# Editing an antibody Fv against bacterial leucine–tRNA ligase

The target was bacterial leucine–tRNA ligase, which attaches leucine to its tRNA; the sequence used may be a single domain. The site consisted mostly of β-strands, with a short loop.

Target sequence: MLVPIVPHVTEELWQLLGHQNLASDMSWPEFDPAIASEEEMTIVVQINGKLRSRMTVPVDESEEKIKADALADEKIKSMTAGMQIKKVIYVPKKLVNIVVTLSES

Starting Fv: VH: EVQLVESGGGVVQPGRSLRLSCAASGFTFSDYDMHWVRQAPGKGPEWVAVIEYDRGEKHSADSVKGRFTISRDNSFNTLYLQMNSLGPEDTAVYYCARYNNNYYELSEDNPRFFWGQGTLVTVSS VL: QSVLTQPPSVSGAPGQRVTISCTGSSSDSLNGLLIHWYQQLPGRAPKLLIFDNDVRPSGVPDRFSGSKSGTSASLAITGLQTEDEAYYYCQSEDDDGDGLVFGGGTKVTVL

All structures and outcomes here were computed, and none was measured. Binder residues carry H: (heavy chain) or L: (light chain), while unprefixed residues belong to the target. Numbering is sequential along each chain and follows no antibody scheme.

Initially, acidic binder residues paired with Lys50, Arg52 and Arg54, and CDR-H3 tyrosines lay against the Asn48–Gly49 loop and the Lys87–Val91 stretch. Each step edited the best design so far, called the incumbent, and was compared with it.

## Step 1: H: tyrosine 103 to isoleucine

H:Tyr103, in CDR-H3, rested on Ile89 and Val91. Changing it to isoleucine gave a predicted gain, and the edit was carried forward. H:Ile103 kept both contacts and also reached Leu95, suggesting that a branched aliphatic side chain fitted this nonpolar patch better than a phenol ring.

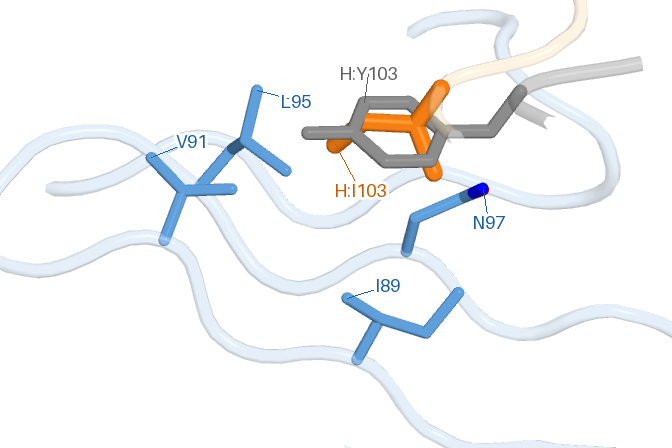
H: tyrosine 103 to isoleucine beside Ile89, Val91, Leu95 and Asn97, with the old side chain gray, the new one orange and target residues blue. Throughout, dashed lines are the polar contacts of just the one model drawn; only those that persist from model to model count as bonds in the text.

## Step 2: H: arginine 55 to glycine

H:Arg55, in CDR-H2, only grazed Met83 and Leu102. With glycine there, predicted binding was far weaker, and the incumbent stayed. The variant could not be placed reliably on the target. Such light contacts hardly explained the loss, though glycine may have loosened the loop.

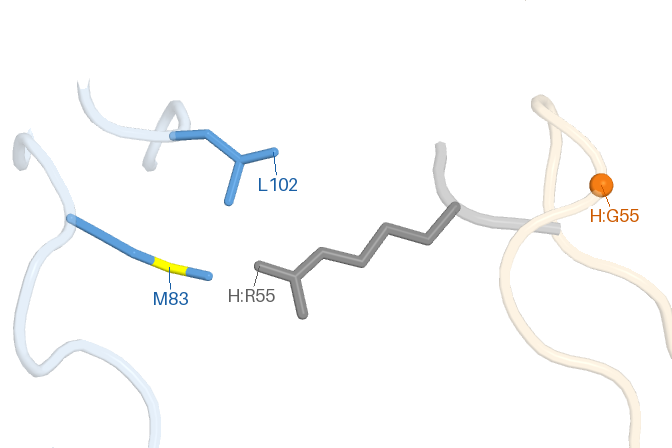
H: arginine 55 to glycine near Met83 and Leu102, overlaid on the earlier pose.

## Step 3: L: leucine 34 to arginine

L:Leu34, in CDR-L1, sat against Val44. Arginine was expected to hurt badly and was not kept. No dependable pose emerged; a long cation plausibly suited neither the nonpolar valine nor the generally basic site.

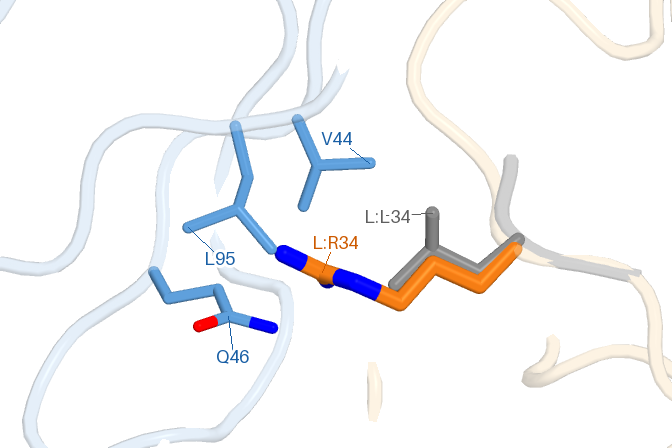
L: leucine 34 to arginine near Val44, Gln46 and Leu95, overlaid on the earlier pose.

## Step 4: L: serine 29 to glutamate and L: glycine 32 to glutamate

In CDR-L1, L:Ser29 brushed Arg54, while L:Gly32 lay lightly against Thr42, Ile43, Val44, Leu51 and Arg54. The pair brought a large predicted loss and was discarded. The binding pose became uncertain. Glutamate may have been too bulky where glycine approached the strand, but neither edit was tested alone.

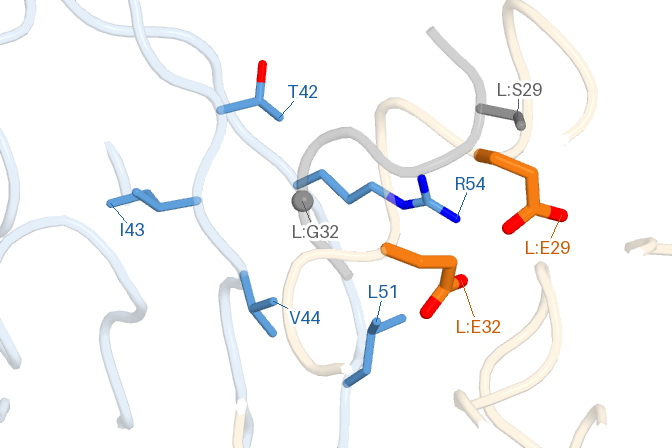
L: serine 29 and glycine 32, each to glutamate, near Thr42, Val44 and Arg54, overlaid on the earlier pose.

## Step 5: L: leucine 33 to serine

L:Leu33, also in CDR-L1, leaned on Arg54. Serine left predicted binding essentially unchanged, so leucine remained. L:Ser33 only skimmed Val44 and Arg54, and H:Ile103 lost Val91 and Leu95. A backbone hydrogen bond to Arg54 shifted from L:Asn31 to L:Gly32. The leucine's packing therefore seemed dispensable.

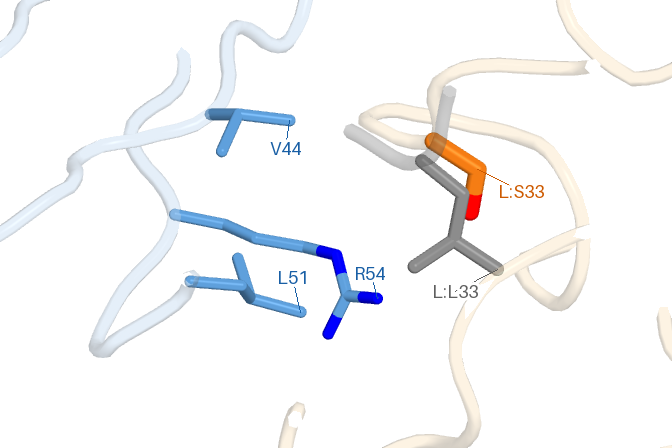
L: leucine 33 to serine beside Val44, Leu51 and Arg54.

## Step 6: H: asparagine 101 to glycine and L: asparagine 31 to alanine

H:Asn101, in CDR-H3, hydrogen-bonded to the Asn48 backbone. L:Asn31, in CDR-L1, touched Thr42 and made a backbone hydrogen bond with Arg54. Together the edits were expected to help, and both entered the incumbent.

L:Ala31 preserved both interactions, which apparently needed no side-chain amide. H:Gly101 sat loosely by Asn48, Gly49 and Asn97, and H:Glu52 lost its salt bridge to Lys50. These contacts did not explain the gain, and neither edit could be credited separately.

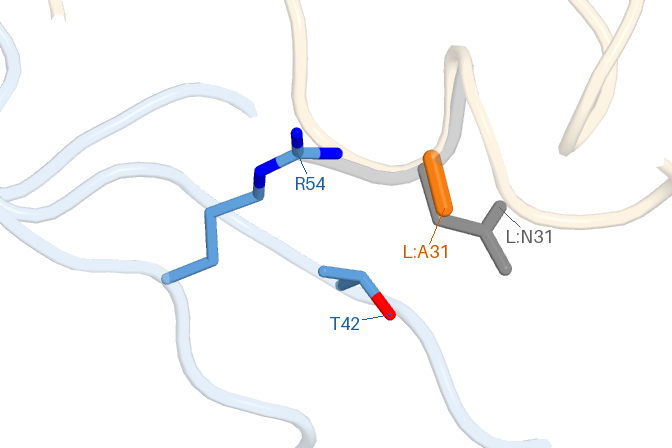
L: asparagine 31 to alanine beside Thr42 and Arg54.

## Step 7: L: glutamate 93 to aspartate

L:Glu93, in CDR-L3, made only marginal contact with Leu51. Shortening it to aspartate produced a large predicted loss, leaving the incumbent in place. The Leu51 contact stayed marginal, but heavy-chain contacts rearranged: H:Glu52 stopped packing against Lys50 and H:Tyr104 left Lys87, while H:Tyr53 replaced H:Asp54 in hydrogen-bonding to Asn48. Nothing local accounted for the size of the loss.

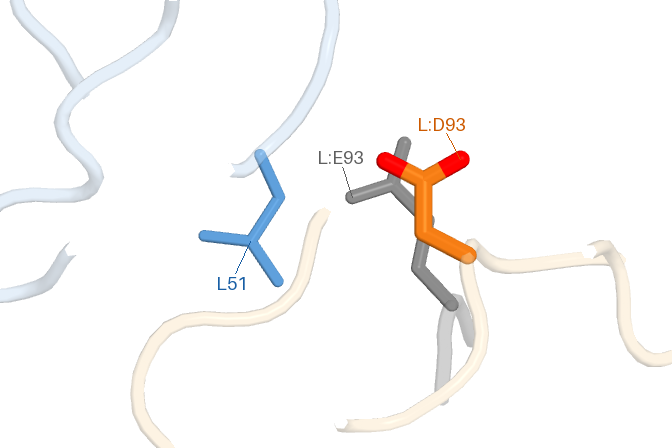
L: glutamate 93 to aspartate beside Leu51.

## Step 8: H: arginine 55 to leucine

H:Arg55 now lay at the fringe of Met79, Met83 and Leu102. Predicted binding was stronger with leucine, which was adopted. H:Leu55 settled against Leu102, and H:Asp33 gained packing against Lys50. Considered alongside step 2, this suggested that the position benefited from a nonpolar side chain, and that removing the charge was not enough.

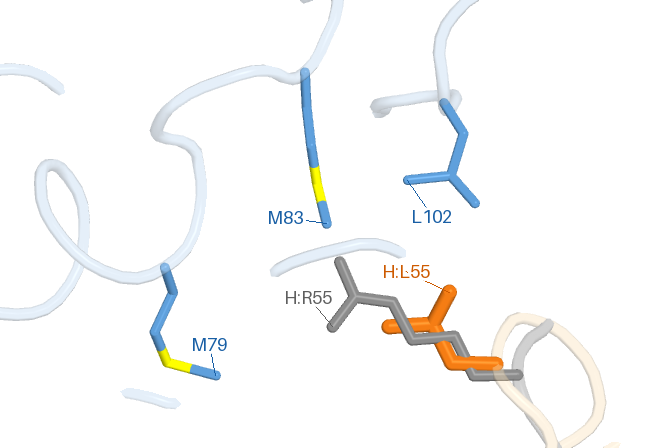
H: arginine 55 to leucine beside Met79, Met83 and Leu102.

## Step 9: H: aspartate 54 to phenylalanine

H:Asp54, in CDR-H2, hydrogen-bonded to Asn48 and formed a salt bridge with Lys50. Phenylalanine yielded a predicted gain and joined the incumbent. Its ring lay against Met83, Val100 and Thr101. Covering this largely nonpolar surface probably outweighed the lost polar bonds, especially with other acidic residues near Lys50.

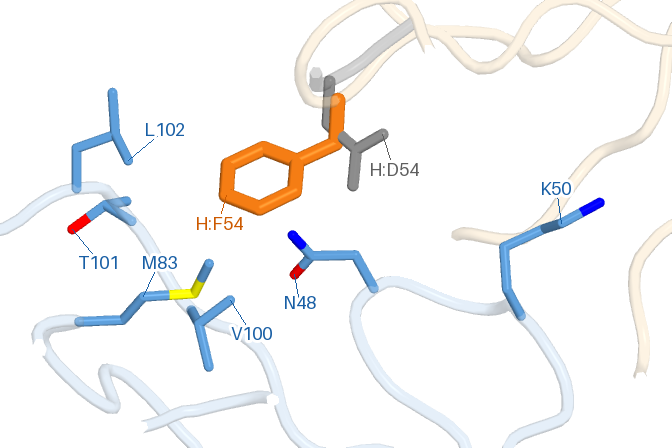
H: aspartate 54 to phenylalanine among Asn48, Lys50, Met83, Val100, Thr101 and Leu102.

## Step 10: H: tyrosine 53 to phenylalanine and L: glycine 32 to asparagine

H:Tyr53, in CDR-H2, rested on Asn48, and L:Gly32 skirted Thr42, Ile43, Val44 and Lys94. The combination was expected to hurt severely and was dropped. H:Phe53 still met Asn48, but L:Asn32 only grazed Thr42. Neighbouring L:Ala31 lost Thr42 and Arg54, and H:Asp33 lost its Lys50 packing. This hinted at a displaced CDR-L1, although the missing tyrosine hydroxyl could also have mattered.

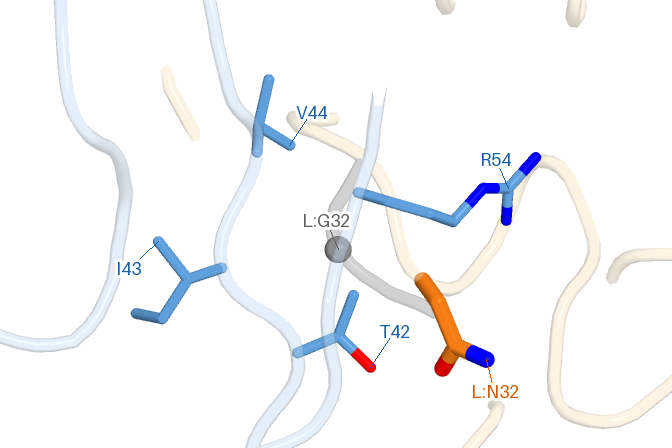
L: glycine 32 to asparagine beside Thr42, Ile43, Val44 and Arg54.

## Step 11: H: valine 50 to tyrosine and L: glycine 32 to glutamate

H:Val50, in CDR-H2, was just within reach of Lys50, and L:Gly32 lay along Thr42–Val44 and near Lys94. Predicted binding fell sharply, and neither edit was retained. No trustworthy pose was found. Either larger side chain could have caused crowding; replacing L:Gly32 was the feature shared with steps 4 and 10.

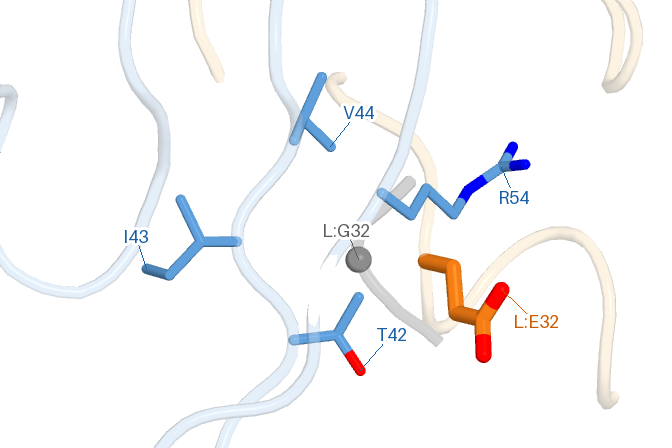
L: glycine 32 to glutamate near Thr42, Ile43, Val44 and Arg54, overlaid on the earlier pose.

## Step 12: H: isoleucine 103 to valine and L: glutamate 93 to aspartate

H:Ile103 was seated on Ile89, Val91 and Asn97, and L:Glu93 now pressed against Leu51. Shortening both gave a predicted gain, and this variant became the incumbent. H:Val103 kept Ile89 and Asn97 but released Val91, while L:Asp93 still met Leu51.

The contacts offered no clear reason. The same aspartate had brought a large predicted loss in step 7, so its effect probably depended on the valine or the intervening CDR-H2 edits.

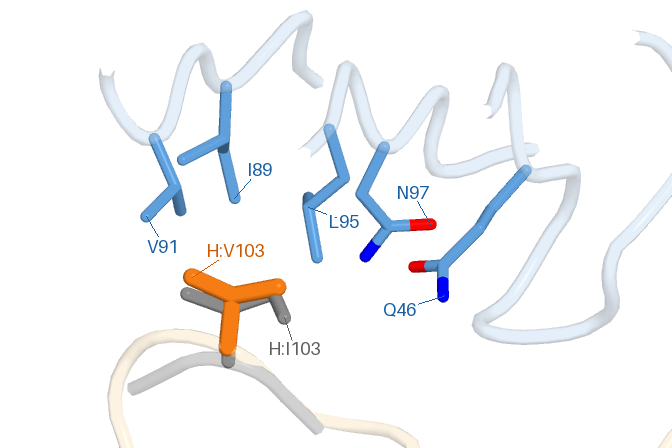
H: isoleucine 103 to valine among Gln46, Ile89, Val91, Leu95 and Asn97.

## Step 13: H: glutamate 52 to tyrosine

H:Glu52, in CDR-H2, lay against Lys50 and formed salt bridges with it and Arg52. Tyrosine made predicted binding weaker, so glutamate stayed. H:Tyr52 still touched Lys50 and hydrogen-bonded to Arg52, but a neutral ring was probably a poor substitute for a carboxylate between basic residues.

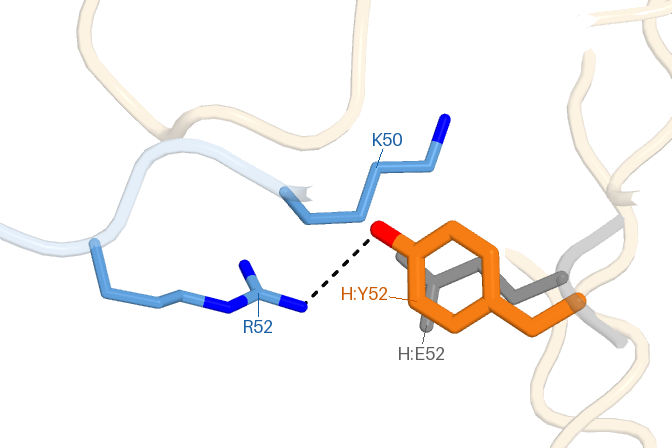
H: glutamate 52 to tyrosine beside Lys50 and Arg52.

## Step 14: H: tyrosine 99 to phenylalanine

H:Tyr99, in CDR-H3, covered Gly49 and hydrogen-bonded to its backbone. Removing the hydroxyl caused a large predicted loss, and the incumbent stood. H:Phe99 lay against Gly49 and Lys50 without that bond. Meanwhile, L:Ser29 and L:Leu33 lost Arg54, and L:Leu34 lost Lys94. The hydroxyl may thus have helped position the whole Fv.

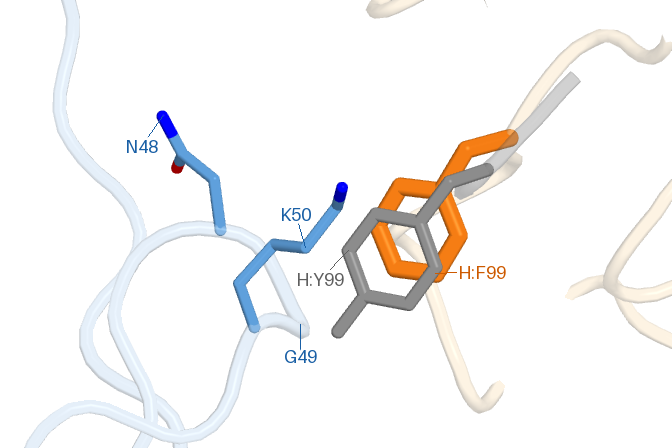
H: tyrosine 99 to phenylalanine beside Asn48, Gly49 and Lys50, with the earlier binder overlaid on the new pose.

## The resulting design

The best design came from step 12. It carried H:Phe54, H:Leu55, H:Gly101, H:Val103, L:Ala31 and L:Asp93. Its interface was modelled with confidence, and its predicted binding was far stronger than that of the starting Fv.

Final Fv: VH: EVQLVESGGGVVQPGRSLRLSCAASGFTFSDYDMHWVRQAPGKGPEWVAVIEYFLGEKHSADSVKGRFTISRDNSFNTLYLQMNSLGPEDTAVYYCARYNGNVYELSEDNPRFFWGQGTLVTVSS VL: QSVLTQPPSVSGAPGQRVTISCTGSSSDSLAGLLIHWYQQLPGRAPKLLIFDNDVRPSGVPDRFSGSKSGTSASLAITGLQTEDEAYYYCQSDDDDGDGLVFGGGTKVTVL

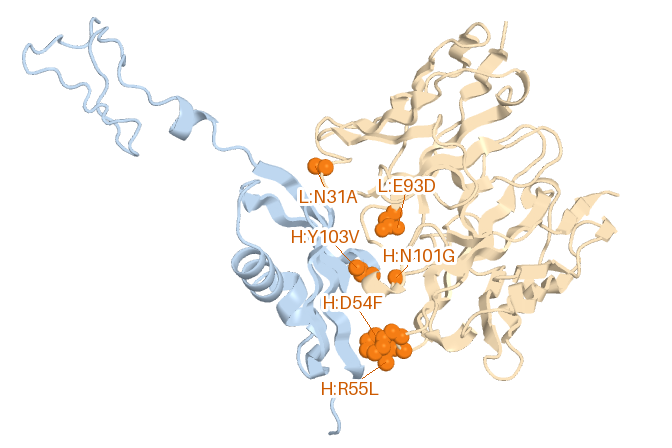
The final complex, with the target pale blue, the binder pale orange and side chains that differ from the start as orange spheres.

## What this target wants from a binder

The predictions favored acidic partners for the site's basic residues: H:Asp33 and H:Glu52 at Lys50, H:Glu52 and L:Asp98 at Arg52, L:Asp95 at Arg54, and L:Asp54 at Lys94. Of these, only H:Glu52 was tested directly. They also favored H:Tyr99, with its hydroxyl available to the Gly49 backbone.

Elsewhere they favored nonpolar side chains: an aromatic ring at H:54 against Met83 and Val100, leucine at H:55 against Leu102, and a branched aliphatic residue at H:103 against Ile89. H:Tyr53 and H:Tyr104 added packing at Asn48 and Lys87–Ile89, while CDR-L1 held Arg54 partly through backbone hydrogen bonds.

The predictions argued against glycine at H:55, arginine at L:34, tyrosine at H:52 and phenylalanine at H:99. Keeping L:Gly32 looked prudent, although it was only ever replaced alongside another edit. Aspartate at L:93 was favored only together with H:Val103 in the later design, so it would need checking in any new background.